User: Which surface of this cyanobacterial-group DUF5666 domain-containing protein does the nanobody cover?

Target: MKNSLKLTAVILFSIFTVNSAPSQNAMEVKPIELVNNPAVYLNKDVKMSAQFDKFSTLGLDYKKAFRDSKDYISVLIKRPDVNKEYTIPLSELKLILKREAAEKLLDIESGDRVQIVGKVFSTALNDPWVDVTELKNLDPDKKKDLDEDTDL

Starting nanobody: EVQLLESGGGLVQPGGSLRLSCAASGRTLALLTVGWFRQAPGKGREFVATISWSDRSTYYGDSVKGRFTISRDNSKNTAYLQMNSLRAEDTAVYYCAASHSDGGGVNKPEDMDYWGQGTQVTVSS

Computed backbone of the complex, before any changes:
């Protein structure tokens, strides 16, 4: 990207809404495959589908795969094959996104299906660390509205 | 850039209550830990409370546990400090602060990235 400040942030709807052409040829991968085989994907563009869990600071400011928490935020996804128990997220997969981009996606809810595109930039801790260049909510209009009378 | 503006300070009797507000502008607080620090004359800045952005966990300094409650309302881009059972020793300038970091270890002035101007709280008969 020629101006990460600009293109990721402001030139917004055409930039984040999937017009990141270089990522269109990313290798489709399941999150678990990436976690189990991080070295295979090092320096490669990957694309995956997942259920969003939450934004986090996991992995930020870590010396061996440094991304500064002032500029970046982490994305956590739910573990695949999770039953009804409320389990921890798939924290082995470090998905790291520009903070400015995350600030435009704050209405994503836990459980929403997302498409994630990015480049694996490190295998520190034997985990895949991904610079996320696209985070797309596939369920943006599935919000519940208030019903009868009230409340939310 | 985040700009933080405190309000709600003033003069209050011992045993009384005050609620401080910290309104943010420029950027959202939704991805920032918010904290309160205080400084009495001749002393350093003392940690009072933080509230994490990721899970809303709260942490308090020993001198205020059980009496003060920190909260946040991201829809109003504002954080609050409810101060109950106030004592003369709570007299200080109270500062709102925010950090890109998160968690209970975010409890020193050097951990904060943004600071408000402060609001005076005076507890006196």

Model: It covers the target's strand residues Phe55, Ser56 and Ile73, loop residues Thr57, Ser69, Lys70 and Leu106, and helical Arg99, Ala102 and Glu103. Numbering is sequential along each chain, not antibody-style. All structures and binding effects here are computed predictions, not measurements.

User: Would you expect R27W with S101H to destabilise the complex?

Model: Yes, it is likely strongly destabilised, and no reliable pose emerges. Arg27 in CDR1 forms a salt bridge with target Glu103, which tryptophan cannot do, while Ser101 in CDR3 has no stable contact. Either replacement could be responsible.

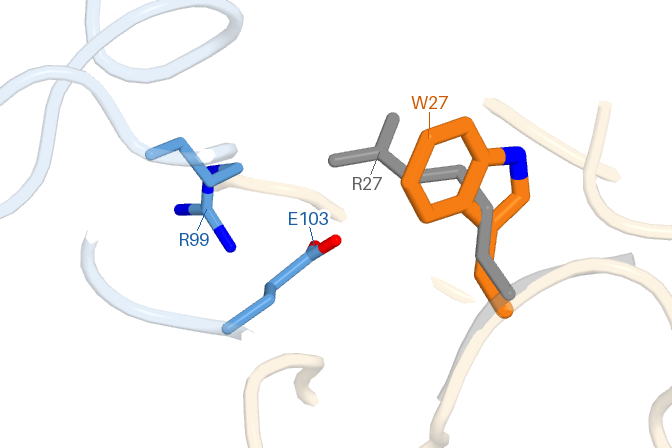
R27W overlaid on the parent pose near target Arg99 and Glu103, with the old side chain gray, the new orange and target residues blue. In every panel, a dashed line is a polar contact in that particular model; the text follows the consensus of the predictions, so the two can differ.

User: Would S54Y with H100V help the binder engage?

Model: Yes, it should help. In CDR2, Ser54 only grazes target Phe55, whereas tyrosine rests against target Lys54 and Ser56. Val100 keeps histidine's packing on target Ser69, Lys70 and Arg99, and its backbone hydrogen bond to Arg99. Binder Asp102 gains a hydrogen bond to target Thr57, while binder Leu31 leaves target Glu103. Neither replacement can take sole credit. This mutant becomes the parent sequence.

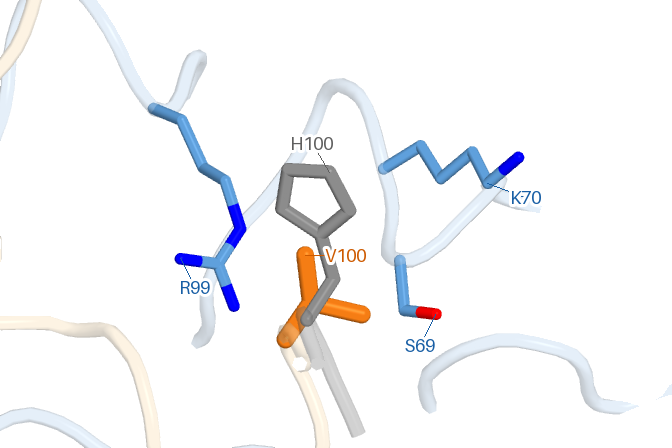
H100V beside target Ser69, Lys70 and Arg99.

User: What would you expect from A30Y with L31Q?

Model: Expect much weaker binding, with no dependable pose. Ala30 touches target Leu106, and Leu31 sits against target Phe55, Ile73 and Leu106. Tyrosine may crowd this greasy patch, or glutamine may be too polar for it.

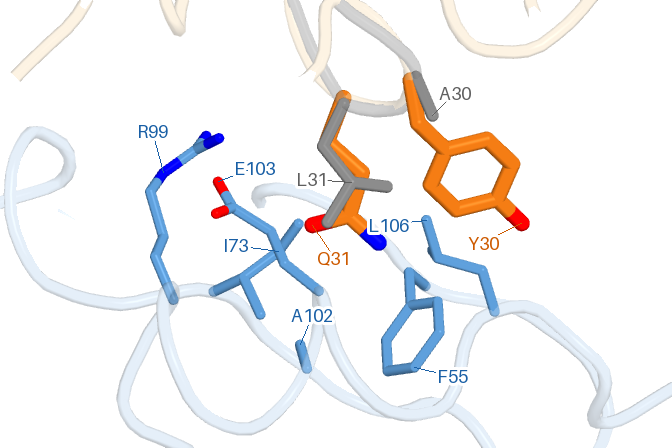
L31Q and A30Y overlaid on the parent pose near target Phe55, Ile73 and Leu106.

User: Can I order V100A with Y114D without losing binding?

Model: No, binding likely drops. Ala100 retains the backbone bond to target Arg99 but loses valine's packing on target Ser69, Lys70 and Arg99. That is a plausible cause, though position 114, without a lasting contact before or after, could contribute.

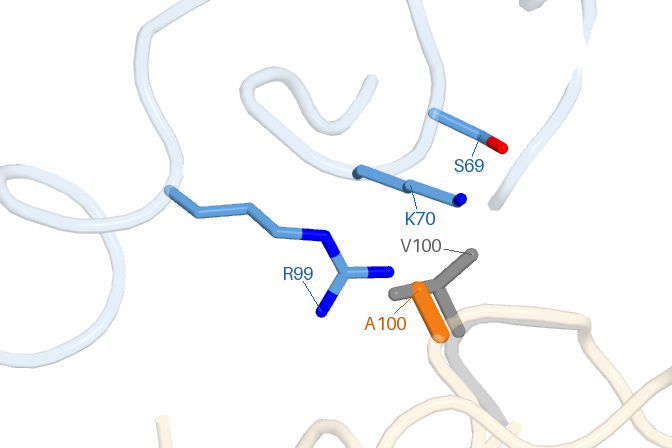
V100A beside target Ser69, Lys70 and Arg99.

User: If we make A30I, do we lose affinity?

Model: Yes, predicted affinity falls. Both side chains touch target Leu106, so the contacts leave this unexplained. Isoleucine may simply be too bulky.

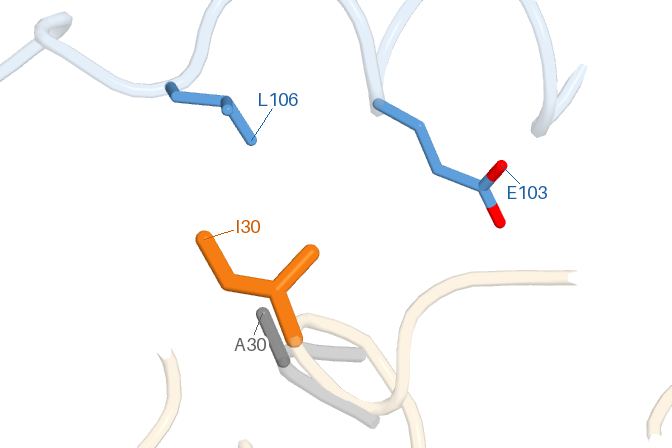
A30I near target Glu103 and Leu106.

User: Would Y54K destabilise the complex?

Model: Yes, it likely does. Tyrosine's packing on target Lys54 and Ser56 gives way to a positive charge near that same target lysine, suggesting repulsion. Binder Leu31 also loses target Phe55.

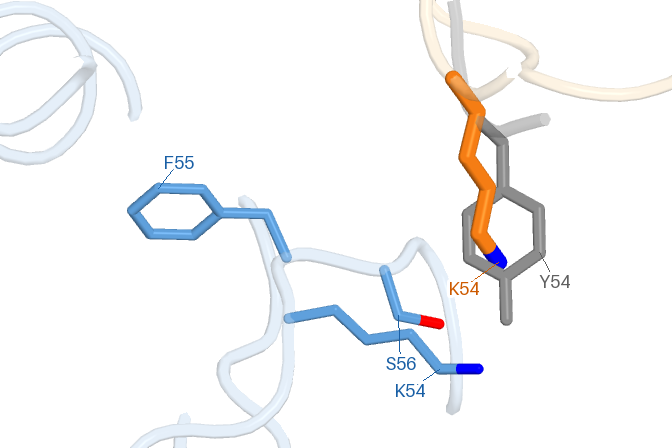
Y54K near target Lys54, Phe55 and Ser56.

User: Would V100I help engagement?

Model: No, it should hinder it greatly. Isoleucine still meets target Ser69, Lys70 and Arg99, but the backbone bond to Arg99 disappears, as does binder Asp113's salt bridge with target Lys70. The extra carbon may push CDR3 out of register.

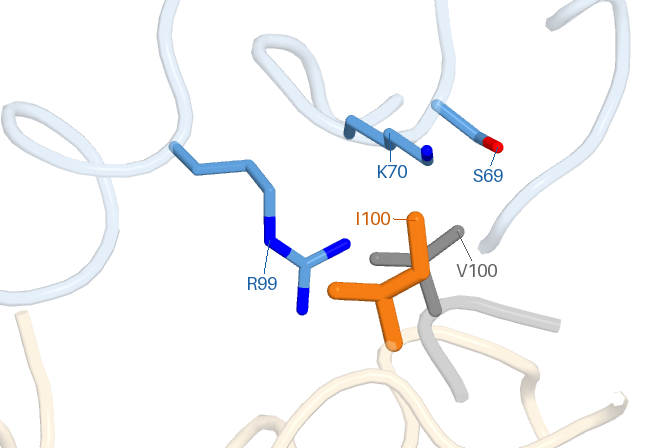
V100I beside target Ser69, Lys70 and Arg99.

User: What would you expect from L31K?

Model: Expect far weaker binding, and no trustworthy pose. Leucine nestles against target Phe55, Ile73 and Leu106, where burying a charge is probably costly.

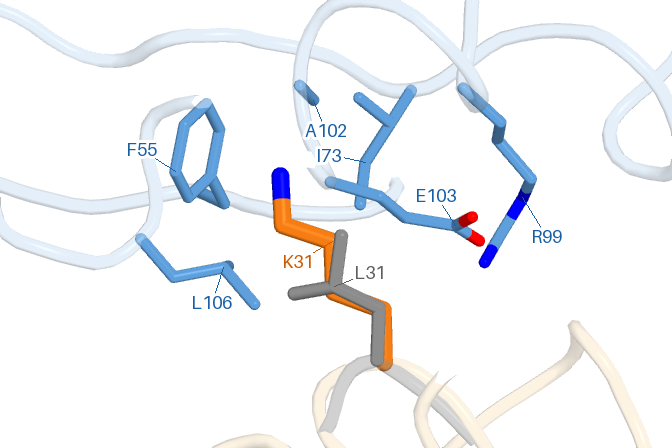
L31K overlaid on the parent pose near target Phe55, Ile73 and Leu106.

User: Can I order L31N without losing binding?

Model: No, binding likely drops sharply, and the pose is again uncertain. Asparagine is neutral and near leucine's size, which suggests that target Phe55, Ile73 and Leu106 need a hydrophobic partner, not merely an uncharged one.

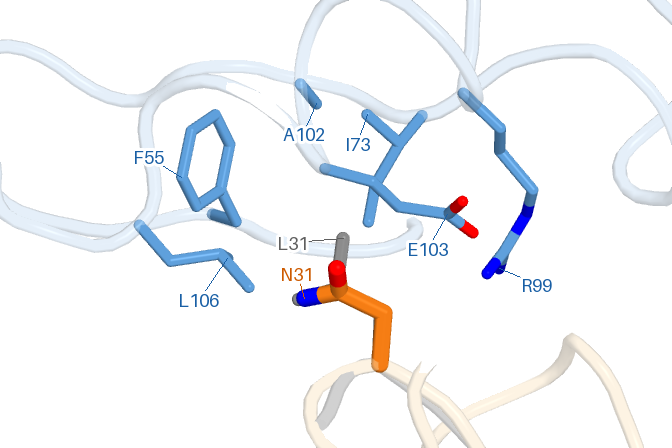
L31N overlaid on the parent pose near target Phe55, Ile73 and Leu106.

User: If we make T28H, W53F, K108H and Y114W, do we lose affinity?

Model: No, we are predicted to gain it. Thr28 only packs against target Glu103; His28 adds a backbone hydrogen bond to it and reaches target Leu106. Phe53 keeps tryptophan's contacts with target Phe55, Ser56 and Ile73 and adds Thr57. Positions 108 and 114 make no consistent contact either way.

The pose shifts: binder Arg27 trades its salt bridge for a hydrogen bond to target Lys70's backbone, Leu31 regains target Glu103, and Asp102 meets target Ser56. No single replacement is isolated, and all four enter the parent sequence.

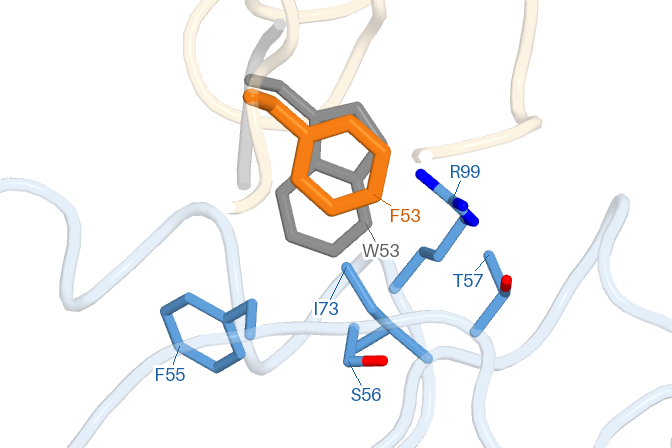
W53F near target Phe55, Ser56, Thr57 and Ile73, with the old binder overlaid on the new pose.

User: Would A30I destabilise this new complex?

Model: Yes, likely severely. Isoleucine adds target Glu103 to alanine's Leu106 contact, but its neighbours pay. His28 loses its bond to target Glu103, Leu31 loses target Leu106, and Phe53 loses target Ser56. The bulk seems to wedge the surfaces apart.

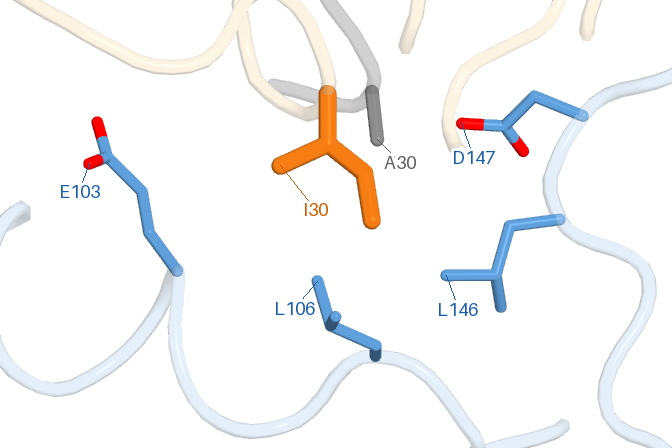
A30I near target Glu103 and Leu106.

User: Would D113N help engagement?

Model: No, predicted engagement seems unaffected. Neutral asparagine gives up the salt bridge with target Lys70 and the pose moves, so that bridge appears dispensable. The parent sequence keeps Asp113.

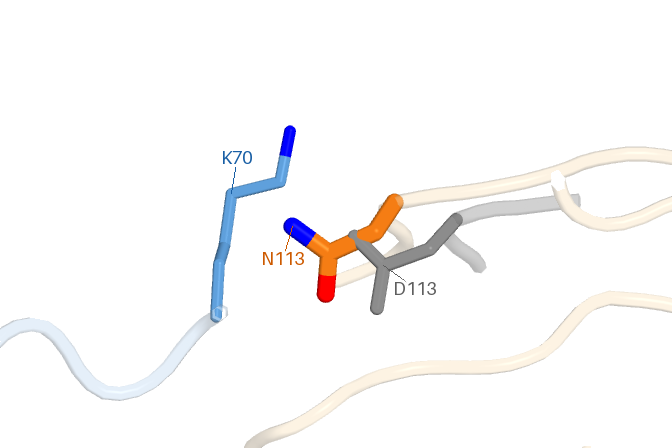
D113N near target Lys70.

User: What would you expect from Y54S?

Model: Expect stronger binding, probably. Tyrosine's packing on target Lys54 and Ser56 shrinks to a light brush against those residues and Phe55. Binder Asp102 also loses its contacts with target Ser56 and Thr57. These losses don't explain the gain, but tyrosine appears unnecessary here. Ser54 returns to the parent sequence.

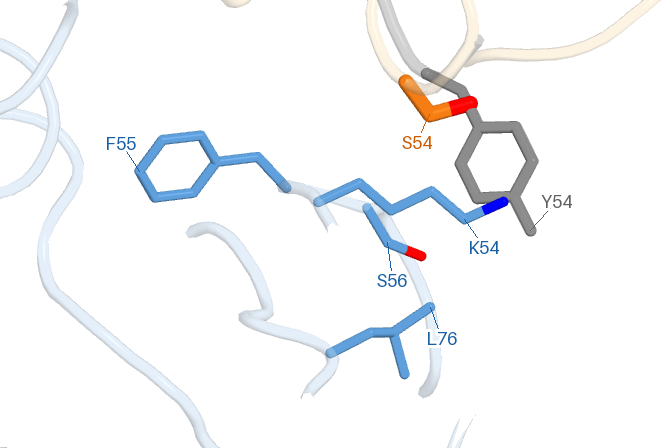
Y54S near target Lys54, Phe55 and Ser56.

User: Can I order L31W, S54D, V100W and S101Y together without losing binding?

Model: No, binding likely collapses, with no credible pose. Both serines hardly touch the target, but Leu31 fills the patch around target Phe55 and Ile73, and Val100 lies against target Ser69, Lys70 and Arg99. Tryptophan may overfill either site, though the blame cannot be separated.

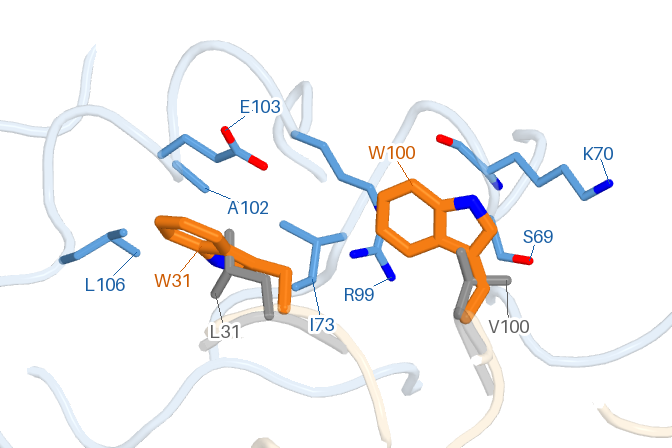
L31W and V100W overlaid on the parent pose near target Lys70, Ile73, Arg99 and Leu106.

User: If we make F53P, do we lose affinity?

Model: Yes, predicted affinity falls steeply. Phenylalanine covers target Phe55, Ser56, Thr57 and Ile73; proline holds none of them and may also distort CDR2. The pose shifts, and Val100 loses its backbone bond to target Arg99.

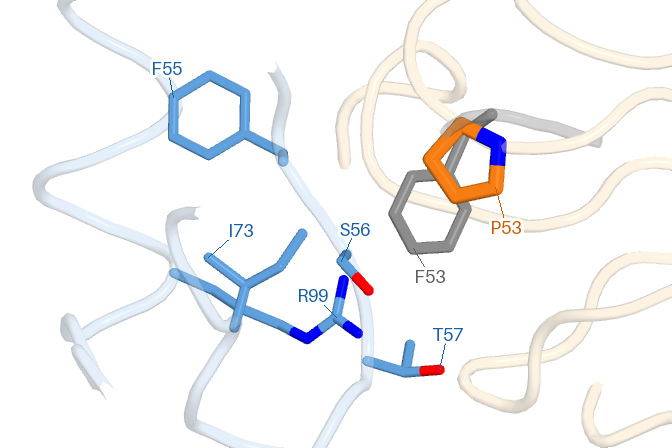
F53P near target Phe55, Ser56, Thr57 and Ile73.

User: Would R27M destabilise the complex?

Model: No, stability likely stays the same. Arginine bonds to target Lys70's backbone but sits near the like-charged target Arg99; methionine packs against both. In the shifted pose, Trp114 reaches target Lys70, while Val100 loses its bond to target Arg99. Gains and losses may cancel, and Arg27 stays.

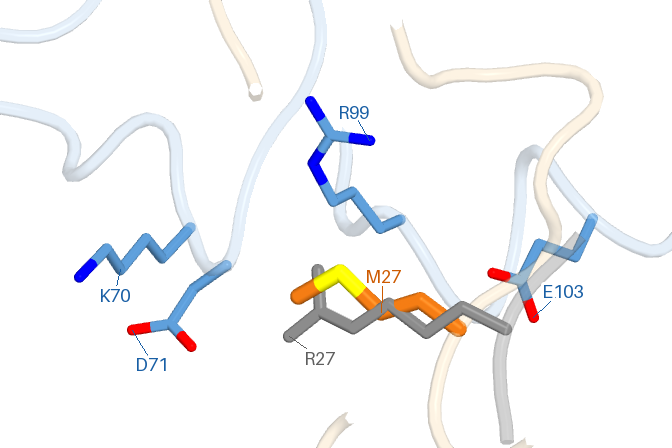
R27M near target Lys70, Asp71, Arg99 and Glu103.

User: Would H28V with A30T help engagement?

Model: No, it should hinder it badly. Val28 still touches target Glu103 but loses histidine's backbone bond there and its reach to target Leu106. Thr30, like alanine, contacts Leu106. The pose moves, and Arg27 regains its salt bridge with target Glu103. Lost contacts at 28 or branching at 30 could be responsible.

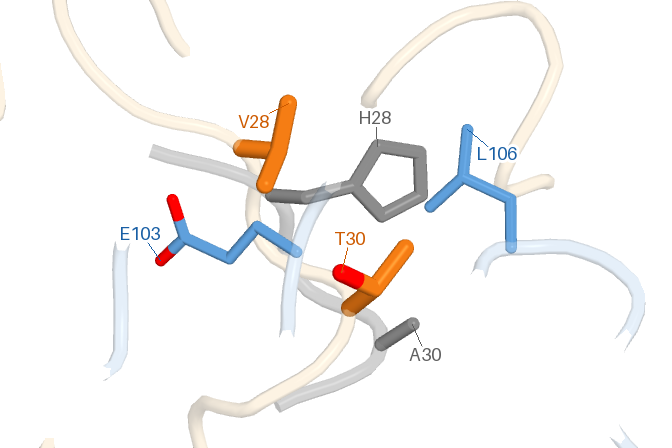
H28V and A30T near target Glu103 and Leu106.

User: What would you expect from S101T?

Model: Expect roughly unchanged binding. Both residues merely skim target Thr57, so the added methyl probably has little to do. Ser101 stays.

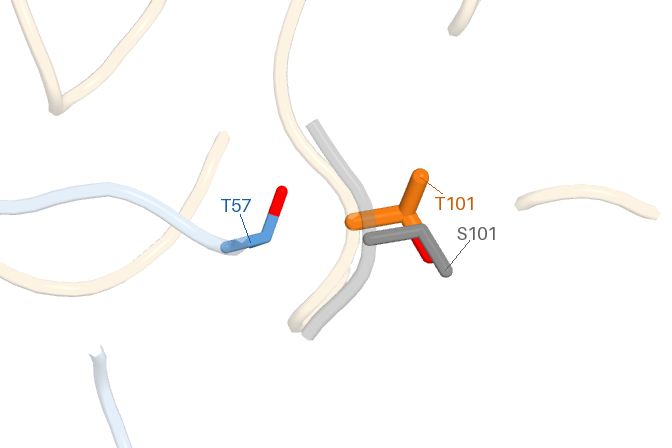
S101T near target Thr57.

User: Which design is best overall, and what does this target want?

Model: The best carries T28H, W53F, H100V, K108H and Y114W. It has a confidently modelled interface and is predicted to bind far better than the start.

Final nanobody: EVQLLESGGGLVQPGGSLRLSCAASGRHLALLTVGWFRQAPGKGREFVATISFSDRSTYYGDSVKGRFTISRDNSKNTAYLQMNSLRAEDTAVYYCAASVSDGGGVNHPEDMDWWGQGTQVTVSS

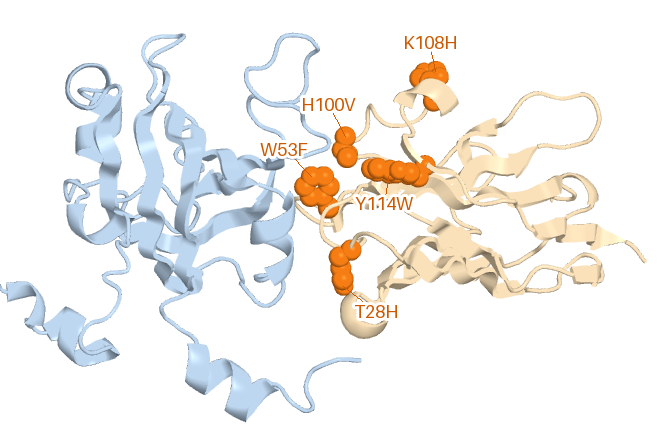
The whole final complex, with the target pale blue, the binder pale orange and side chains that differ from the start as orange spheres.

The predictions favor a hydrophobic centre: binder Leu31 against target Phe55, Ile73 and Leu106, with an aromatic residue at 53 over target Phe55 to Thr57. Beside it, they favor a small Ala30, and His28 against target Glu103 and Leu106, though His28 is never varied alone. Position 100 seems to need valine's moderate size to pack against target Ser69, Lys70 and Arg99 while keeping its backbone bond.

Binder positions 27, 101 and 113 tolerate methionine, threonine and asparagine respectively, and serine suffices at 54. The predictions argue against polar or charged residues at 31, extra bulk at 30, isoleucine at 100, proline at 53 and a positive charge facing target Lys54.